The target was a polymerase beta nucleotidyltransferase domain-containing protein from unclassified Candidatus Stahlbacteria, possibly a single domain of it.

Target sequence: MKELDKIKREIIETSQSYKPREIWLFGSLLEDFDKARDIDIGISGVDKDFFRLAGRLIGVLKKYGKKVDVIPLDWLWEKEVFMKEVRKGIRLYG

Starting nanobody (numbered sequentially, not by an antibody scheme): QVQLQESGGGLVQAGGSLRLSCAASGSTFSFDMSGWYRQAPGKQREFVAISLKRLTVDAGSVKGRFTISRDNAKNTVYLQMNSLEPEDTAVYYCNVLLGDDVYWGQGTQVTVSA

The predicted pose of the binder on its target:
Amino acid sequence: MKELDKIKREIIETSQSYKPREIWLFGSLLEDFDKARDIDIGISGVDKDFFRLAGRLIGVLKKYGKKVDVIPLDWLWEKEVFMKEVRKGIRLYG
Amino acid sequence: QVQLQESGGGLVQAGGSLRLSCAASGSTFSFDMSGWYRQAPGKQREFVAISLKRLTVDAGSVKGRFTISRDNAKNTVYLQMNSLEPEDTAVYYCNVLLGDDVYWGQGTQVTVSA
């Protein structure tokens, strides 16, 4: 799965300068890369610059032909079911 | 270029409600993200609510009192604010992410009197 490894590396490299606390990759991309329509990324520790980081990630990853979703993990109060889904994924950083 | 204009702010008594609007102009859009932030005098700008395509997220400080929504046909993002408290007094800013570019509005003043 060489493309998945490239995606993981690009997520980390793009996000580093924003000093995130944690980065997660989750969702259907991990189950069936070829059929997955989305790249789901969870990020904590980025507040005021979150929209900028999300835009950068979308720009870098759009070449894979999948929709990029960037989720602000710090702000998911009372979304325990959703957080459980995120934690089934891979922690890329933190 | 996308331009954002907030409206709907003003003076309201504690316990009251306001609905803020953020109209986007320039062309027809489908935003990847939209959000509301606020800044009270002497404080840092803080997160209020974000709308993603699959979920909405709001700050614990507003604890379900505020609801972000959008009308894609009108290129407009809304913030419904209920049970307002004096601590909600601030300038409220909308922002959007379109592609990899971030756009901010000019802000609208909300003042909540006791």
């Amino acid at each position: 799965m060489k493309e998945l490894d490239k995606i993981k590396r690009e997520i980390i490299e793009t996000s580093q300068s924003y000093k995130p606390r944690e980065i997660w990759l989750f969702g259907s991309l991990l189950e069936d890369f070829d059929k997955a329509r989305d790249i789901d990324i969870g990020i904590s520790g980025v507040d005021k610059d979150f929209f900028r980081l999300a835009g950068r990630l979308i720009g870098v990853l759009k070449k894979y032909g999948k929709k990029v979703d960037v989720i602000p993990l710090d702000w998911l109060w009372e979304k325990e079911v959703f957080m459980k889904e995120v934690r089934k994924g891979i922690r890329l950083y933190g | 270029q996308v331009q954002l204009q907030e409206s709907g702010g003003g003076l309201v008594q504690a316990g009251g409600s306001l609905r803020l609007s953020c109209a986007a102009s320039g062309s027809t859009f489908s935003f990847d993200m939209s959000g509301w932030y606020r800044q009270a005098p002497g404080k840092q700008r803080e997160f209020v609510a974000i709308s993603l395509k699959r979920l909405t997220v709001d700050a614990g400080s507003v604890k379900g009192r505020f609801t972000i929504s959008r009308d894609n046909a009108k290129n407009t993002v809304y913030l419904q604010m209920n049970s307002l408290e004096p601590e909600d007094t601030a300038v409220y800013y909308c922002n959007v992410l379109l592609g990899d570019d971030v756009y901010w509005g000019q802000g609208t003043q909300v003042t909540v009197s006791a």

None of these binders was made or assayed, so all structures and binding effects are predictions.

The first step, M33L/I50W/V96F, was predicted to bind much more weakly than the starting nanobody. Binder M33 in CDR1 had rested against the target's helical F50 and F51, and I50 in CDR2 against target F51 and W75, while V96 in CDR3 only grazed F51. The variant could not be placed reliably. Larger rings may have crowded this aromatic patch, though no single swap could be blamed. The starting nanobody remained the working design.

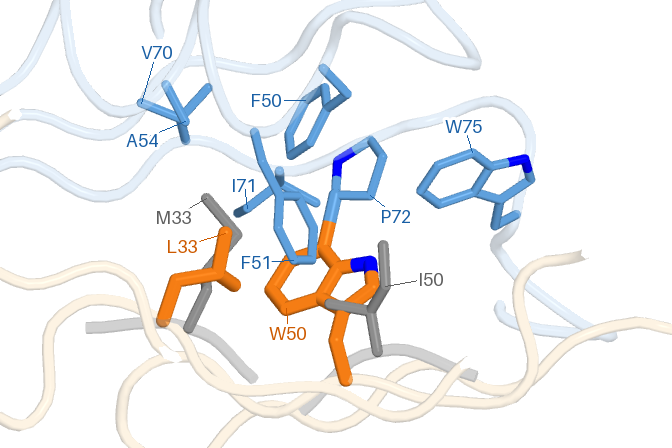
Binder swaps I50W and M33L near target F50, F51 and W75, with old side chains gray, new ones orange and target residues blue. In every panel, a dashed line is a polar contact in that particular model; the text goes by what most predictions agree on, which may be fewer bonds.

S34D/D58Y/V102I was also expected to be a much weaker binder, and was set aside. Binder S34 in CDR1 had brushed target F51, V102 in CDR3 had leaned on the same ring, and D58 in CDR2 had hydrogen-bonded to target W77. No trustworthy complex emerged to show the new contacts. One possibility was that aspartate at 34 put a charge in poorly solvated surroundings.

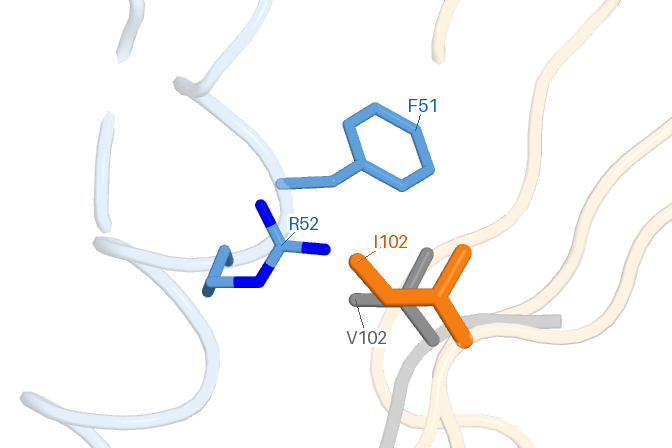
Binder swap V102I beside target F51 and R52.

With K53R/D100E, the nanobody was predicted to bind more tightly. In CDR2, K53 had formed a salt bridge with target D69 while lying near the like-charged target K67. Arginine, whose broad charged tip can engage neighboring carboxylates, kept D69 and added target D38. In CDR3, D100 had touched the target helix at G55 and G59, and the longer glutamate kept G59 and reached a salt bridge with target K62. Either charge pairing could have helped, and both swaps entered the working design.

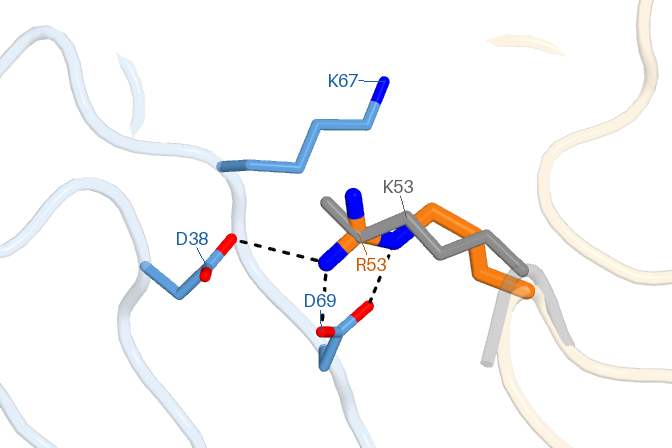
Binder swap K53R among target D38, K67 and D69.

Next came D58E/L97G, predicted to bind more weakly than the working design. Binder E58 lost the backbone hydrogen bond to target W77. In CDR3, L97 had covered target F51, A54 and G55, whereas glycine scarcely reached F51. Binder E100 also lost its salt bridge to target K62, suggesting that removing the leucine both uncovered a nonpolar surface and loosened the loop. Neither swap was kept.

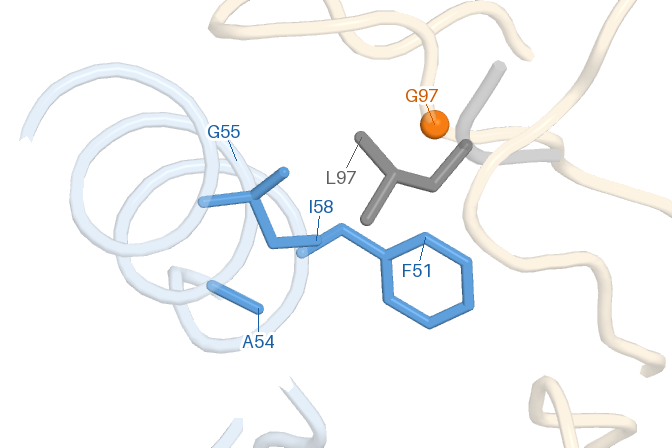
Binder swap L97G facing target F51, A54, G55 and I58.

L52F, alone in CDR2, gave what was expected to be a weaker binder. Leucine had sat against target P72, and phenylalanine extended that contact to target I71. However, the neighboring binder R53 no longer lay against target K67, and binder V102 parted from target R52. The rigid ring may have shifted the fit despite touching more surface, and leucine stayed.

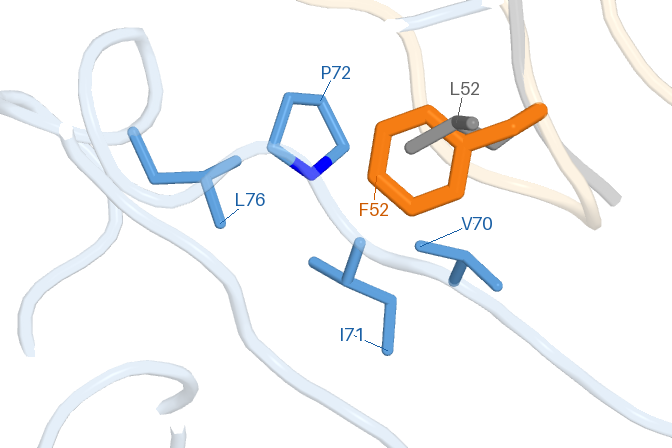
Binder swap L52F near target I71 and P72.

The S34K/L97V step was predicted to bind much more weakly and was dropped. Binder K34, like serine, hardly met target F51, so its charge found no partner on the target. The shorter V97 held on to F51 but gave up target A54 and G55, and binder L52 left target P72. Lost helix coverage and a poorly accommodated lysine were both plausible causes.

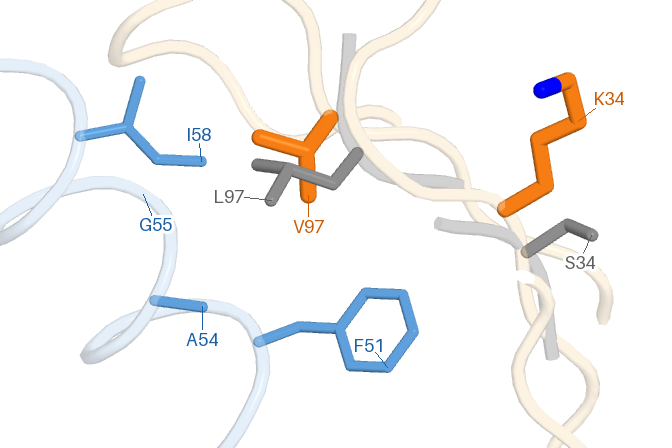
Binder swaps L97V and S34K near target F51, A54 and G55.

The single CDR2 swap L55F was predicted to bind more tightly. Leucine had contacted only target F82, while phenylalanine also lay against target L76 and K79. Elsewhere, binder framework residues Y37 and F47 picked up contacts with target K48 and D47, respectively. A broad ring probably suited this site because it could span aromatic and aliphatic surfaces together. F55 joined the working design.

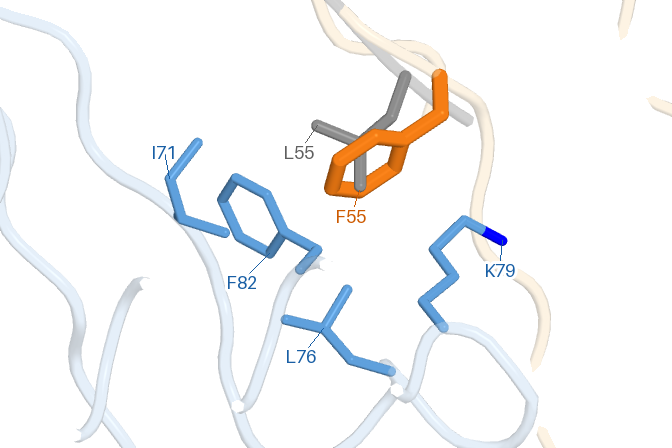
Binder swap L55F among target L76, K79 and F82.

G35M/R54H/V57L was expected to be a much weaker binder. In CDR1, M35 reached target F51 and W75, and in CDR2, L57 added target K79 to valine's contacts with W75 and L76. But binder R54 had formed salt bridges with target D40 and D69, and the shorter, largely neutral histidine offered only a hydrogen bond to D69. That loss may have outweighed the added packing, although methionine could also have crowded the space left by glycine. The working design was unchanged.

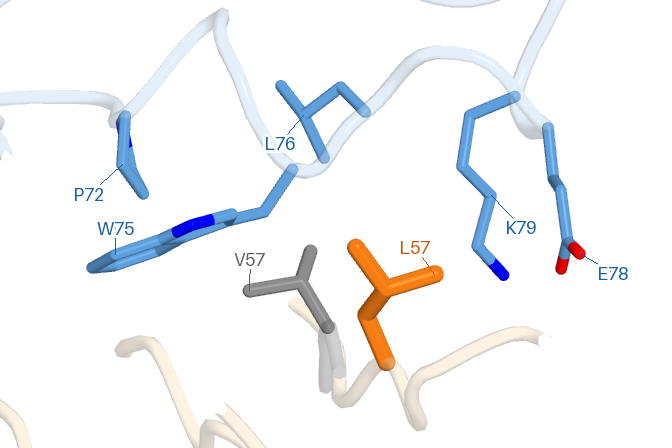
Binder swap V57L beside target W75, L76 and K79.

For S34M/I50V/R53G, the prediction was again much weaker binding. Binder G53 surrendered arginine's salt bridges with target D38 and D69. Binder V50 kept target F51 but fell short of W75, and M34 remained marginal to the interface. Stripping a charge from the acidic patch was a likely cost, though it was not separated from the other swaps. All were discarded.

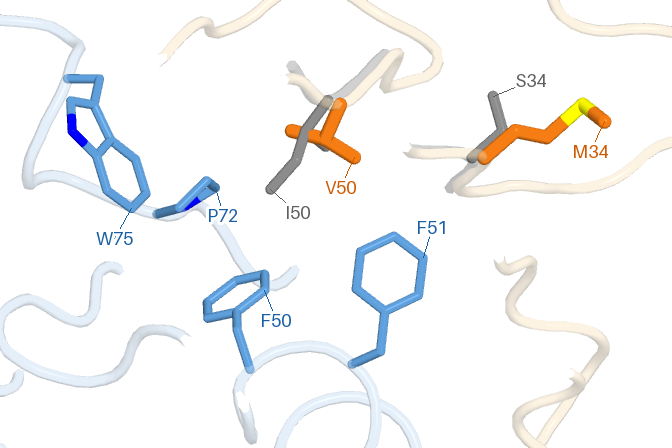
Binder swaps I50V and S34M near target F51 and W75.

D58E/L97M was predicted to bind much more weakly and was not retained. Binder D58 by then only skimmed target W75 and W77, and glutamate made no lasting contact. Binder M97 touched target F51, A54 and G55, just as leucine had. These local contacts did not explain so large a drop, although farther away binder D32 lost a salt bridge with target K67, and binder Y37 lost its hold on target D47 and K48.

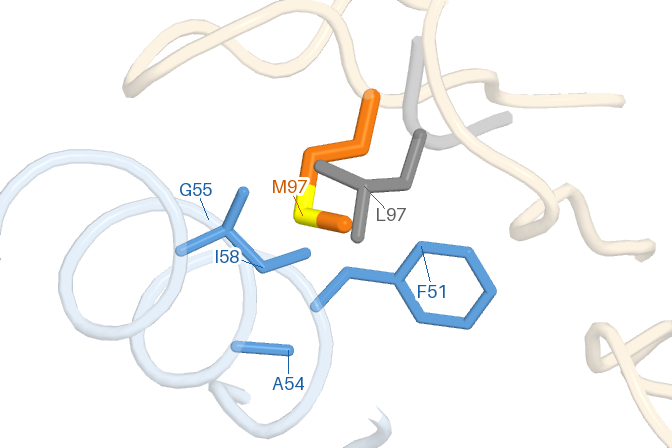
Binder swap L97M facing target F51, A54 and G55.

On its own, M33I was expected to make a weaker binder. Methionine had reached both target F50 and F51, but isoleucine met only F51, and backbone hydrogen bonds to target D47 and K79 disappeared elsewhere. A long, flexible side chain seemed to fit these rings better than one branched close to the backbone. The working design kept M33.

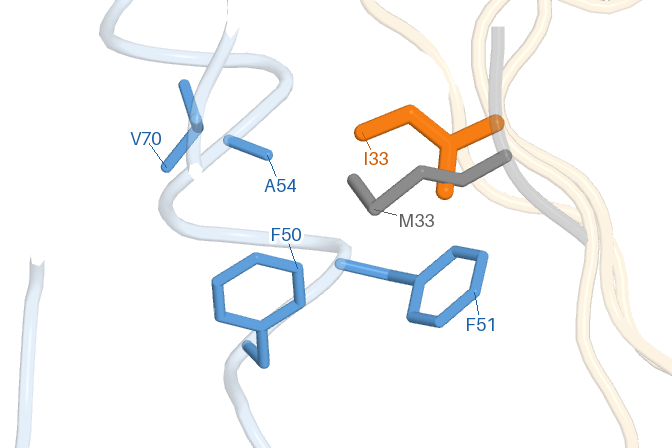
Binder swap M33I beside target F50 and F51.

V57L/D58Y was predicted to bind about as tightly as the working design. Binder L57 added target P72 and K79 to its contacts with W75 and L76, while Y58 found no stable partner. Meanwhile, binder L52 lost target I71, and binder T56 lost its backbone hydrogen bond to target K79. Gains and losses may have cancelled, and the pair was not adopted.

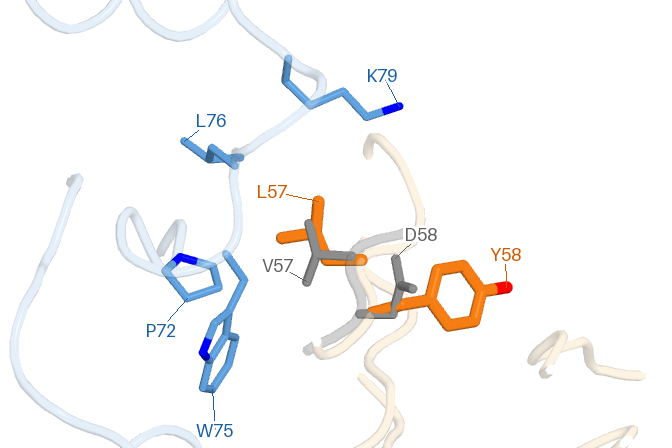
Binder swaps V57L and D58Y near target P72, W75, L76 and K79.

The step D32L/N95S/E100Y was predicted to bind much more weakly. In CDR1, L32 gave up the salt bridge to target K67 and only grazed target I58. In CDR3, S95 largely lost asparagine's contact with target F51. Binder Y100 lay against target I58 and G59, but replaced the salt bridge to target K62 with a hydrogen bond. The target's lysines appeared to favor acidic partners, though the swap at 95 may have contributed too. None was carried forward.

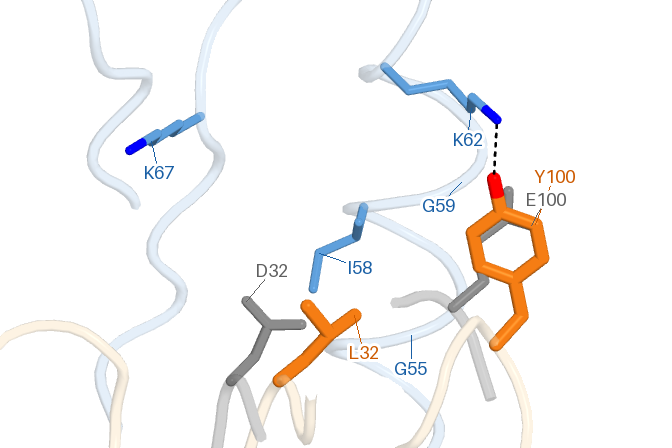
Binder swaps E100Y and D32L near target I58, G59, K62 and K67.

S34A/D58Y/V102A was expected to be a stronger binder. Binder A34 still only brushed target F51, and Y58 had no persistent contact, but A102 touched target R52 as well as F51. Binder M33 gained target A54 and V70, and binder R53 hydrogen-bonded to the backbone of target V68, although some contacts were lost elsewhere. The much weaker S34D/D58Y/V102I had also carried Y58, hinting that small, neutral residues at 34 and 102 let the surfaces settle together. This variant became the working design.

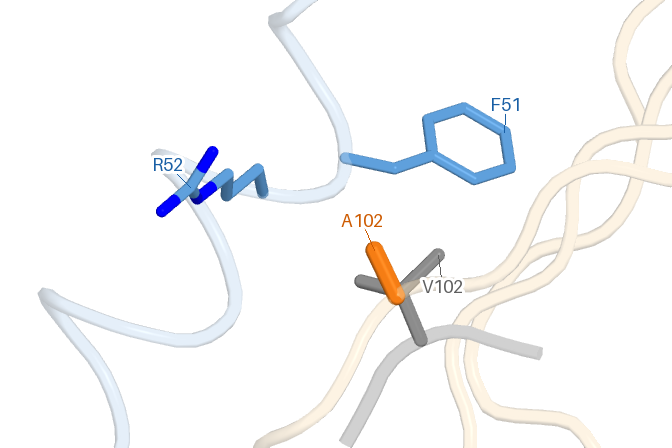
Binder swap V102A beside target F51 and R52.

With A34Y/R54Y, binding was predicted to be much weaker. Binder Y54 made no sustained contact where arginine had paired with target D40 and D69. Binder Y34 added bulk without engaging target F51 any further, and the neighboring M33 lost target A54 and V70. Both the missing charge and crowding at 34 could have mattered, and the swaps were left behind.

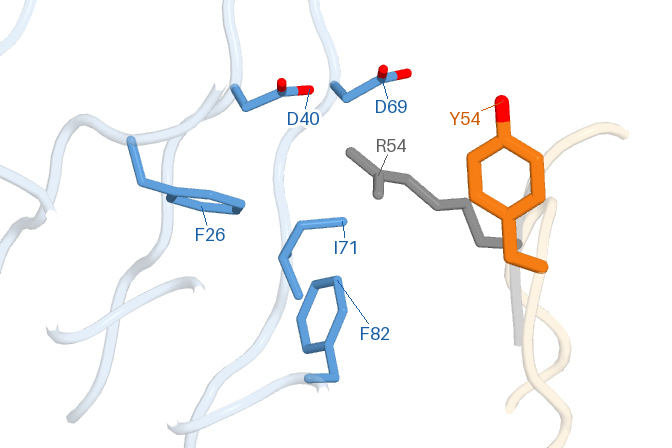
Binder swap R54Y near target D40, D69 and F82.

R54K/L97Y was likewise expected to be a much weaker binder and was not kept. No reliable binding arrangement was found. Lysine preserved the charge at binder position 54 but might not have spanned target D40 and D69 as arginine did. Alternatively, tyrosine might have been too large for the place L97 occupied against target A54 and G55.

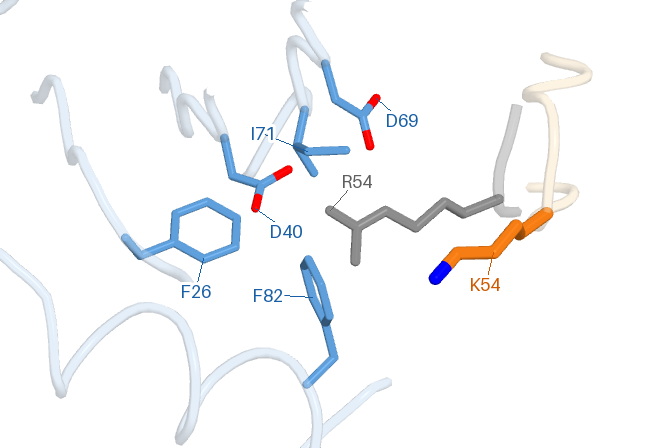
Binder swap R54K, laid onto the earlier design's pose, near target D40 and D69.

S30P/T56D/V57L was predicted to bind more tightly. In CDR1, P30 stayed clear of the target, as serine had, and in CDR2, D56 only just approached target K79. Binder L57 expanded valine's contact with target L76 to include P72, W75 and K79, and binder Y37 regained target F51. Leucine's reach was the most visible gain, but it had brought no predicted improvement in earlier combinations, so loop stiffening by proline or attraction between D56 and target K79 might also have helped. The swaps were carried forward.

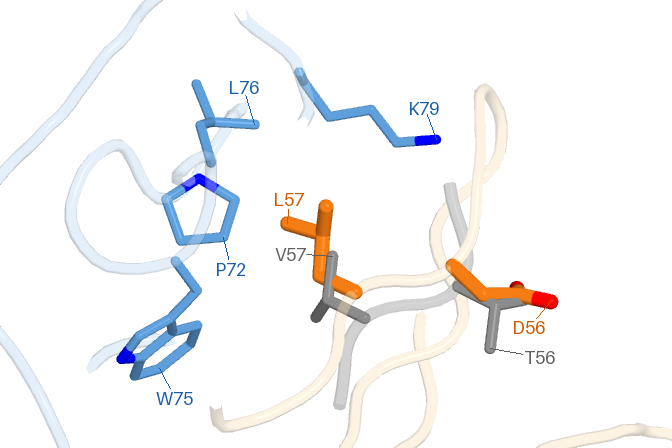
Binder swaps V57L and T56D near target P72, W75, L76 and K79.

That working design was the best overall. Carrying S30P/S34A/K53R/L55F/T56D/V57L/D58Y/D100E/V102A, it was predicted to bind much more tightly than the starting nanobody, with a confidently modelled interface.

Final sequence: QVQLQESGGGLVQAGGSLRLSCAASGSTFPFDMAGWYRQAPGKQREFVAISLRRFDLYAGSVKGRFTISRDNAKNTVYLQMNSLEPEDTAVYYCNVLLGEDAYWGQGTQVTVSA

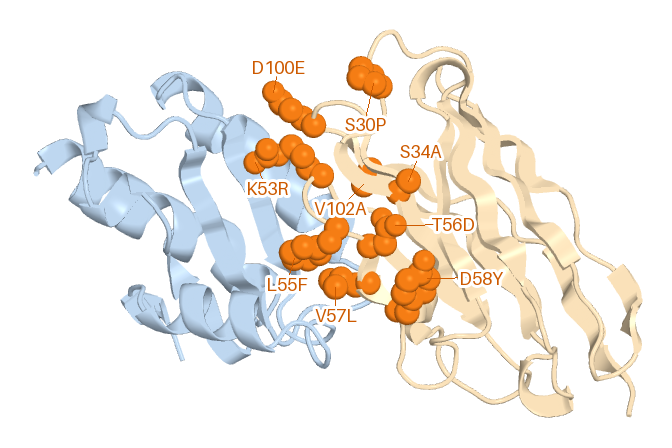
The whole final complex, with the target pale blue, the binder pale orange and side chains that differ from the start as orange spheres.

Against this target, the predictions favor close nonpolar packing flanked by matched charges. On the helix bearing target F50, F51, A54 and G55, they favor a flexible methionine at binder position 33, isoleucine at 50 and leucine at 97, with Y37 and N95 also meeting target F51. Across target P72, W75, L76, K79 and F82, they favor leucine at binder 52, an aromatic ring at 55 and, less certainly, leucine at 57. The acidic patch of target D38, D40 and D69 appears to want arginines at binder 53 and 54, while target K62 and K67 are matched by acidic binder residues at 100 and 32. Small alanines appear to suit binder 34 and 102.

The predictions argue against removing those charges, putting bulk or charge at binder 34, replacing L97, or introducing isoleucine at 33 or phenylalanine at 52. Only L55F, L52F and M33I were tried alone, so the other preferences remain inferences from combined swaps.